# Substitutions in a minibinder directed at SoxS

The site on the regulatory protein SoxS from Rhodobacterales mixes methionine, leucine and aromatic side chains with charged and polar groups. A partner for such a surface has to cover its nonpolar parts without stranding polar groups away from water. Here, an 86-residue minibinder was altered in steps, each compared with the baseline, the best design up to that point. All structures and binding changes were computed, not observed.

Target sequence: MIRKISALLFLWVASATFSTAGTELVMVEEPGCVYCMRWNTEVGPIYPKTPEGQAAPLRRIDLTESLPADLSFRSRPVFTPTFVLMRDGQEVSRIEGYMGDNLFWGMLGMMFEQNSVHRSGG

Starting binder: MEFEEFLRRLKEFMQRNGSEEEAREMERVFRRMRRLMMRRKREGRRYYFLYRGADSEEEREAMQAFYRFIQRNARKFREFFRELQQ

## Step 1: F77Y+F81M

In binder helix 3, F77 had no stable target contact, while F81 lay against target F79 and M99. The pair yielded a much tighter predicted binder and became the baseline.

M81 kept both contacts and added target G97, whereas Y77 only grazed target E96 and L103. Binder F3 and F6 also engaged target L103, which binder M37 left. Flexible methionine may have fitted better than a rigid ring, although neither substitution was tested alone.

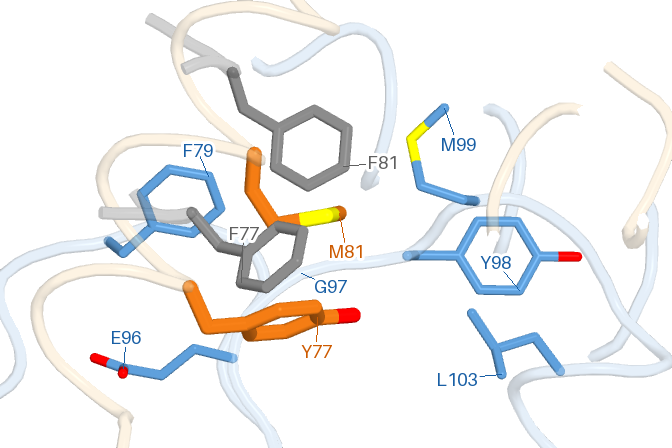
F77Y+F81M near target F79, E96, G97, M99 and L103, with old side chains gray, new ones orange and target residues blue. Each close-up shows one of several predicted models, with close polar atoms joined by dashes; a bond that most other predictions lack is treated as absent in the text.

## Step 2: L50F+Q64R+L84V

Binder loop residue L50 grazed target N102 and G106, while Q64 and L84 in helix 3 rested on target M110 and M99, respectively. The computed effect was strongly unfavorable, and the baseline stood.

The binder shifted, bringing F50 onto target F112. R64 scarcely reached target M110, V84 left target M99, and binder F3 lost target L103. The new position probably covered the nonpolar surface less well.

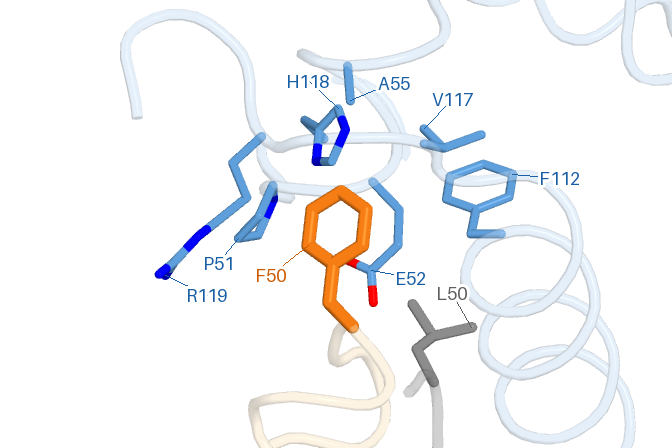
L50F near target E52 and F112, with the old binder overlaid on the new pose.

## Step 3: L50H+R52V+Y77K

In the binder loop, L50 skimmed target N102 and G106, and R52 formed a salt bridge with target E52. Binder Y77 brushed target E96 and L103. Predicted affinity was sharply reduced, and the variant was discarded.

No reliable binding arrangement emerged, so contacts could not explain the result. Removing the salt bridge or placing lysine near nonpolar surface might have contributed.

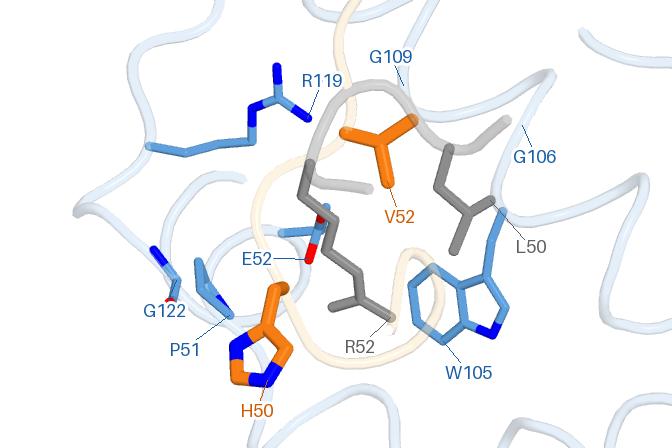
R52V and L50H near target E52, W105 and G106.

## Step 4: M1N+L7F+Y47K

Binder L7 in helix 1 and the loop residues M1 and Y47 all lacked persistent target contacts. With these substitutions the modelled interaction was reinforced, and all three were carried forward.

F7 reached target L103, and binder E2 gained a salt bridge with target R38. N1 and K47 remained off the interface. The larger ring plausibly improved coverage of the leucine, but its contribution was not isolated.

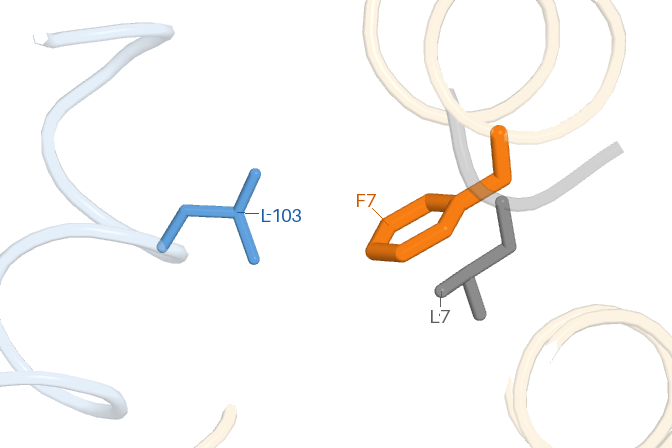
L7F beside target L103.

## Step 5: D55M+I70V

Binder loop residue D55 had no steady partner, and I70 in helix 3 only just reached target M107. The pair yielded a tighter predicted binder, which became the baseline.

M55 settled on target M110 and V70 on target M107, while binder Y51 gained target W105 and binder F3 gained target N102. Exchanging a carboxylate for methionine may have extended the nonpolar interface, and the smaller valine may have allowed closer seating.

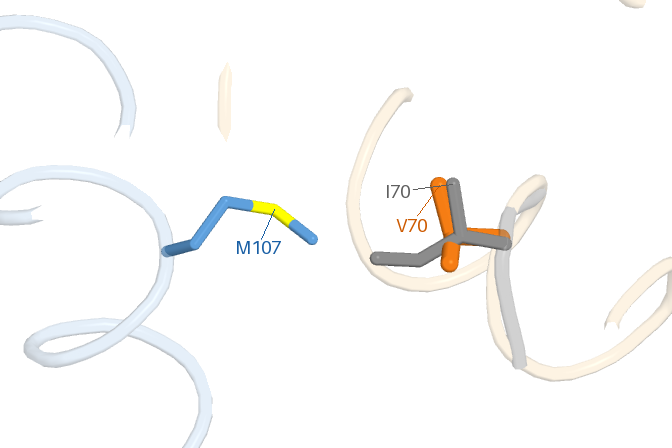
I70V beside target M107.

## Step 6: Y67V+L84V+Q85N

In binder helix 3, Y67 hydrogen-bonded to target S93 and covered target M107, M110, M111 and Q114. Binder L84 touched target M99, and Q85 touched target Y35 and F79. The predicted effect was unfavorable, so the baseline was kept.

V67 retained only target M110, N85 lost target F79, and binder Q71 lost its hydrogen bond to the target R94 backbone. V84 kept target M99 and added a backbone hydrogen bond with target Y35. Valine at 67 was probably too small to span the methionines.

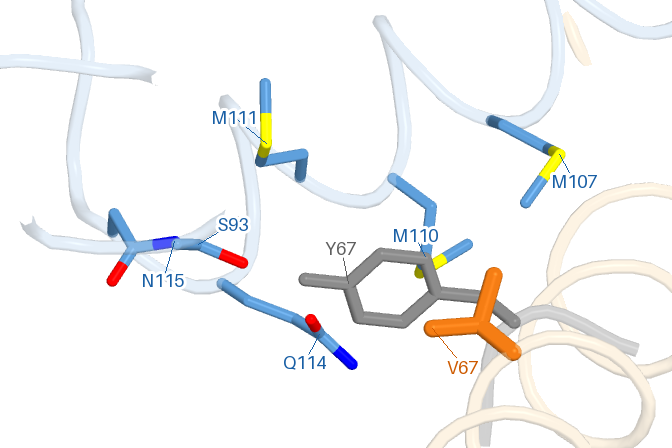
Y67V near target S93, M107, M110, M111 and Q114.

## Step 7: L50F+Q64R+R68E

Binder L50 now rested on target N102. In helix 3, Q64 touched target M110 and R68 had no regular partner. Computed affinity was essentially unchanged, and the baseline remained.

R64 added a salt bridge with target E113 and E68 a hydrogen bond to target Q114, while F50 only grazed target N102 and G106. The new polar pairs may have barely repaid the cost of displacing water.

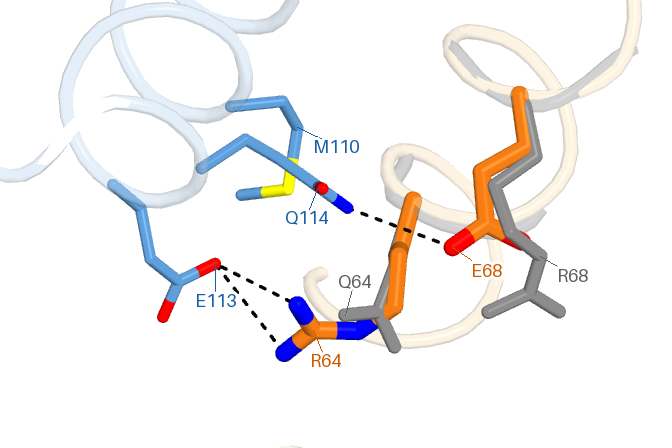
Q64R and R68E near target M110, E113 and Q114.

## Step 8: F66L+Y77K

In binder helix 3, F66 covered target L103 and M107, and Y77 brushed target E96. The pair severely undermined the predicted interaction and was dropped.

L66 kept only target M107, and binder F7 also lost target L103. K77 hydrogen-bonded to the target E96 backbone, but binder Y67 lost its bond to target S93. Uncovering the leucine was a likely cost, though lysine at 77, also present in step 3, could have shared responsibility.

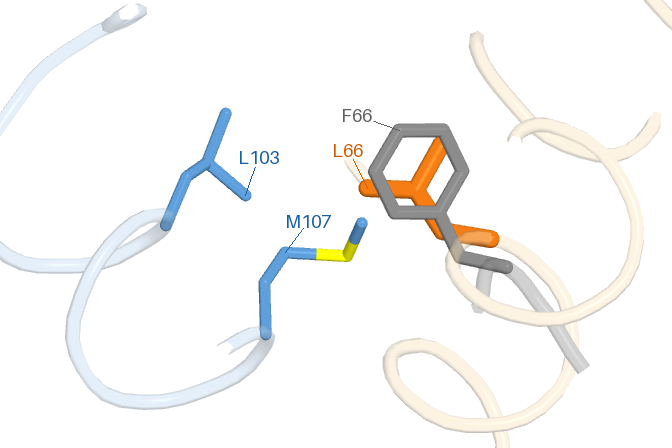
F66L near target L103 and M107.

## Step 9: M63E+Y67R+A74Y

Along binder helix 3, M63 contacted target L103, G106, M107 and M110, Y67 spanned the methionine cluster, and A74 grazed target E96. The substitutions yielded a far looser predicted binder and were not kept.

The variant had no dependable placement on the target. Burying two charges against nonpolar surface was probably costly, and tyrosine at 74 may have added crowding.

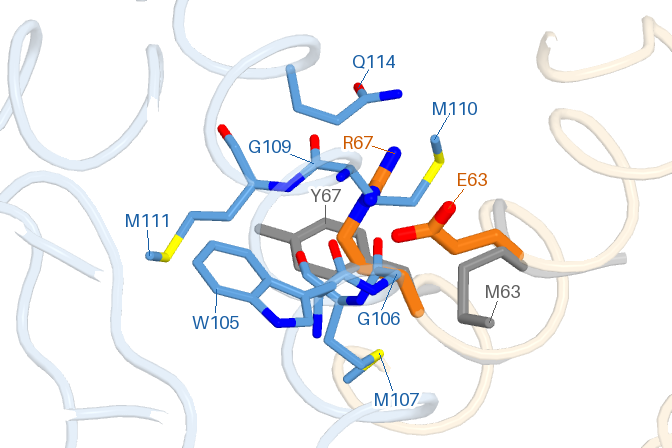
M63E and Y67R near target G106, M107, M110 and M111, with the variant overlaid on the earlier pose.

## Step 10: V29I+L50F+L84V

V29 in binder helix 2 had no steady target contact, while binder L50 touched target N102 and L84 touched target M99. No appreciable effect was predicted, and the baseline stood.

I29 stayed off the interface, F50 made a backbone-to-backbone hydrogen bond with target G106, and V84 merely brushed target Y35. Small gains and losses may have cancelled.

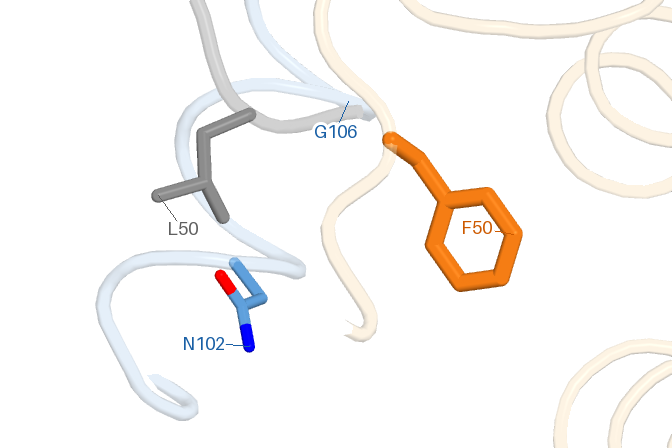
L50F near target N102 and G106, with the old binder overlaid on the new pose.

## Step 11: Q64R+R68E

Binder Q64 lay on target M110, and R68 lacked a stable partner. Predicted affinity was about the same, leaving the baseline in place.

The polar links to target E113 and Q114 reappeared. The matching outcome in step 7 suggested that L50F had mattered little there.

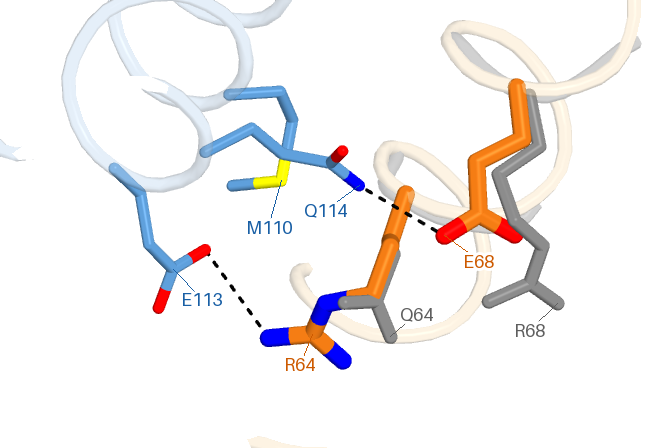
Q64R and R68E beside target M110, E113 and Q114.

## Step 12: K41R+L84V

K41 in binder helix 2 made no lasting target contact, and binder L84 rested on target M99. The modelled interaction was undisturbed, and the baseline was retained.

R41 gained no partner, and V84 still reached target M99. This tolerance pointed to Y67V or Q85N as the likelier cause of the loss in step 6.

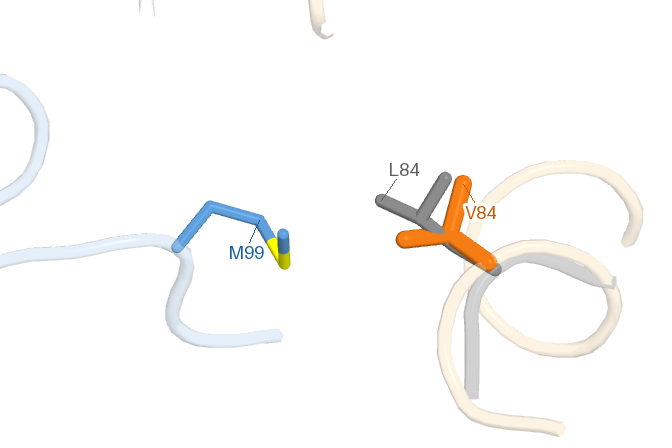
L84V beside target M99.

## Step 13: L50F+Q64R

Binder L50 and Q64 contacted target N102 and M110, respectively. The pair yielded a predicted binder equivalent to the baseline and was not adopted.

F50 kept target N102 and made a backbone hydrogen bond with target G106. R64 paired with target E113 as binder R60 released it, apparently trading one salt bridge for another. Binder R52 also approached the like-charged target R119. The large loss in step 2 may thus have depended on the earlier baseline or the full triple combination.

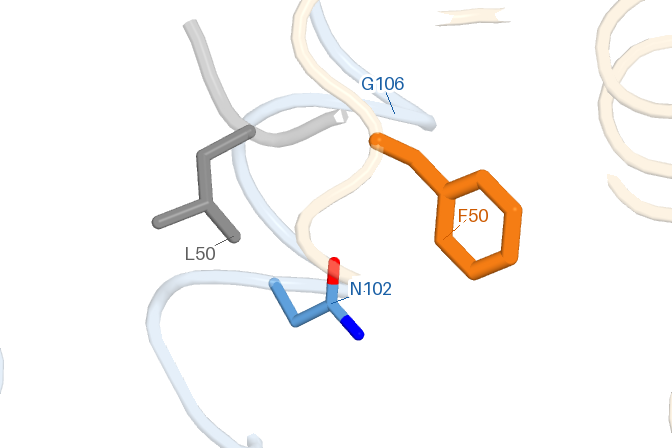
L50F beside target N102 and G106, with the old binder superimposed on the new pose.

## Step 14: N1M+L50F

The binder's terminal N1 had no steady contact, and L50 touched target N102. The computed effect was negligible, so the baseline remained.

M1 found no partner, while F50 contacted target N102 and added a backbone hydrogen bond with it. Binder F3 lost target N102 and L103, possibly offsetting this. Restoring methionine without evident cost suggested that M1N had contributed little in step 4.

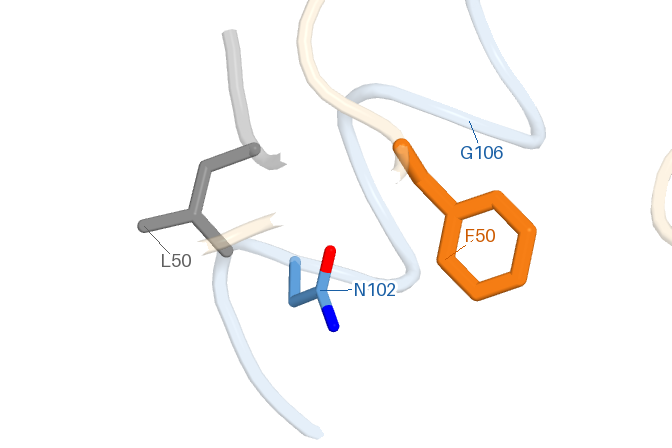
L50F with target N102 and G106, the old binder laid over the new pose.

## Step 15: Y51P+V70F

Binder loop residue Y51 lay against target I46, T50 and W105, and V70 in helix 3 against target M107. Predicted affinity was greatly reduced, and the pair was rejected.

P51 kept target T50 and W105 but exchanged target I46 for E52. F70 added target M99, yet binder F6 and F7 both lost target L103. The bulkier ring may have displaced helix 1, or proline may have distorted the loop.

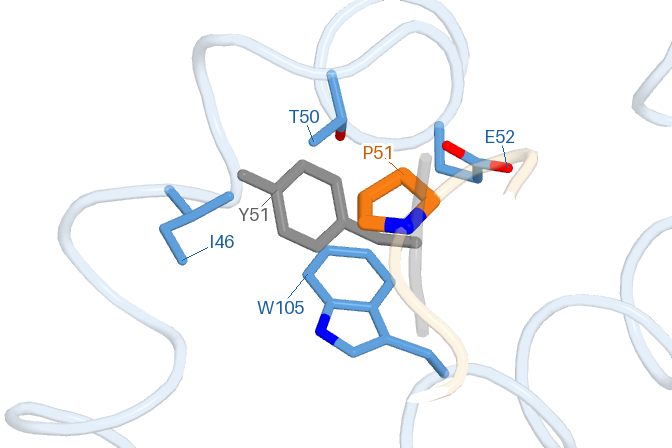
Y51P near target I46, T50, E52 and W105.

## Step 16: L50A+Y77F

Binder L50 touched target N102, and Y77 skimmed target E96. The predicted interaction was largely undisturbed, and the baseline stood.

A50 had no stable contact, while F77 reached target M99. Both the leucine and the tyrosine hydroxyl appeared dispensable, which indirectly favored F81M as the source of the gain in step 1.

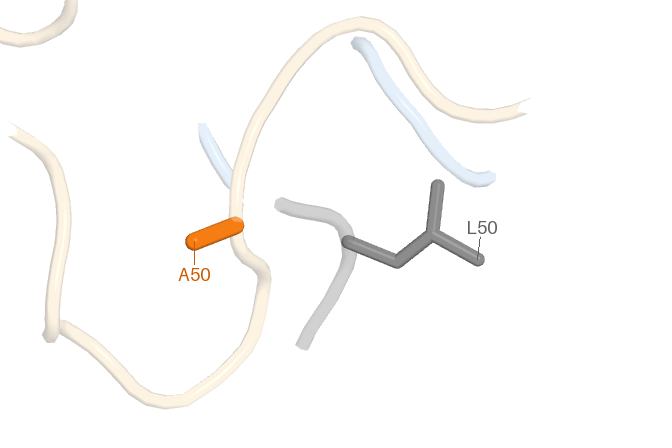
L50A, with the old binder overlaid on the new pose and no target residue near enough to draw.

## Step 17: F6W+M55I

F6 in binder helix 1 covered target M99 and L103, and loop residue M55 touched target M110. The pair yielded a looser predicted binder and was set aside.

W6 preserved both contacts, but I55 lost target M110. Branched isoleucine probably lacked methionine's reach, consistent with step 5, although a penalty from tryptophan was not excluded.

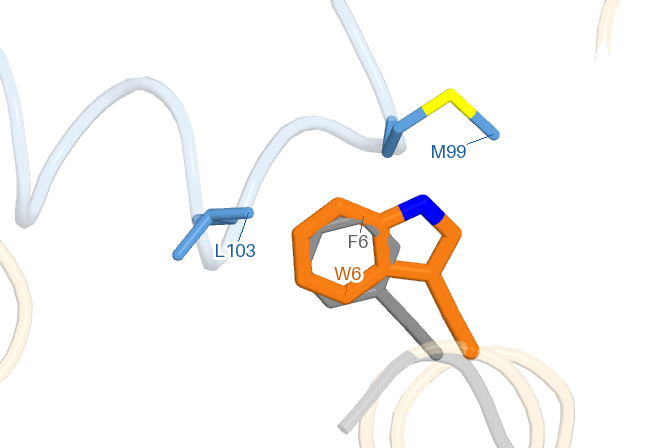
F6W beside target M99 and L103.

## Step 18: Q64T+Y67W

Binder Q64 touched target M110, while Y67 covered the methionine cluster and hydrogen-bonded to target S93. The predicted effect was neutral, and the baseline was kept.

T64 scarcely reached target M110. W67 retained target M107, M110 and M111, added target I95, and hydrogen-bonded to target Q114 instead of S93. A large aromatic surface seemed more important than the particular hydrogen bond.

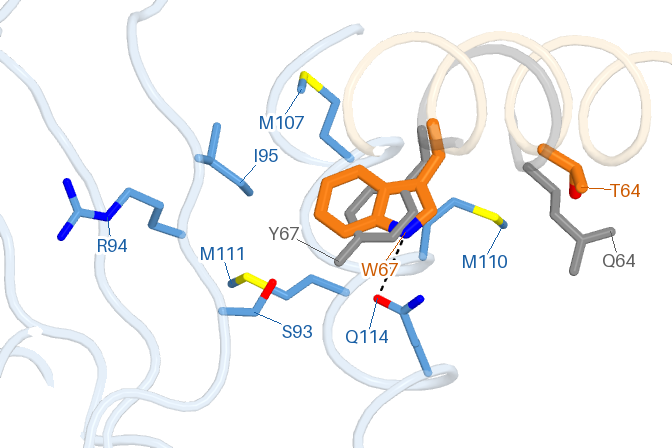
Y67W and Q64T near target I95, M107, M110, M111 and Q114.

## Step 19: F49Y+Y67H

Binder loop residue F49 grazed target N102, and Y67 lay across target M107, M110 and M111. Computed affinity was sharply reduced, and the baseline was retained.

Y49 had no steady contact. H67 hydrogen-bonded to target Q114 but lost all three methionines, and binder V70 lost target M107. Histidine was probably too small and polar for this patch, though F49Y was not tested separately.

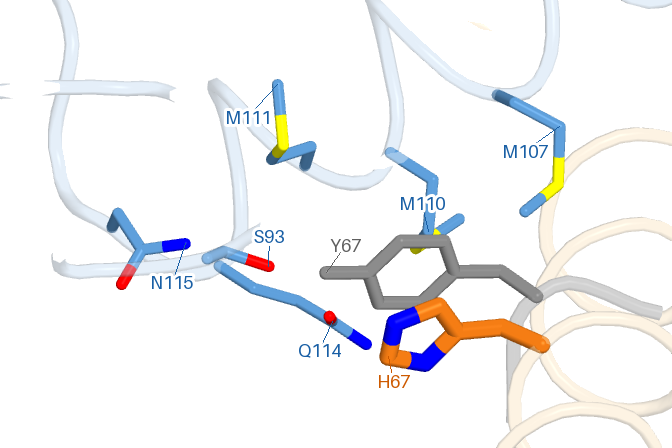
Y67H near target M107, M110, M111 and Q114.

## The final design and what the site favored

The best design came from step 5. It carried M1N+L7F+D55M+I70V+F77Y+F81M, had a confidently modelled interface, and was predicted to bind far more tightly than the start.

Final binder: NEFEEFFRRLKEFMQRNGSEEEAREMERVFRRMRRLMMRRKREGRRKYFLYRGAMSEEEREAMQAFYRFVQRNARKYREFMRELQQ

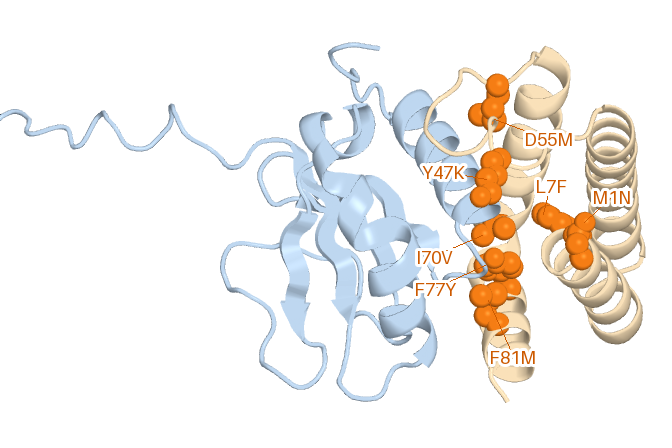
The final complex, with the target pale blue, the binder pale orange and substituted side chains as orange spheres.

The predictions favored broad nonpolar coverage of target M99, L103, M107, M110 and M111, although substitutions always came in groups, so individual preferences remained inferences. The preferred binder had tyrosine or tryptophan at 67, methionine at 63, and phenylalanines at 3, 6, 7 and 66 around target L103. Methionines at 55 and 81 reached target M110 and F79, respectively, with compact valine at 70 and tyrosine at 51 against target W105.

Binder E2, R60 and R78 formed salt bridges with target R38, E113 and E96, but further polar pairs from positions 64 and 68 brought no predicted gain. Positions 50, 64 and 84 were tolerant on the final baseline. The predictions disfavored combinations containing charges at 63 or 67, smaller side chains at 66 or 67, lysine at 77, isoleucine at 55, or proline at 51 with phenylalanine at 70.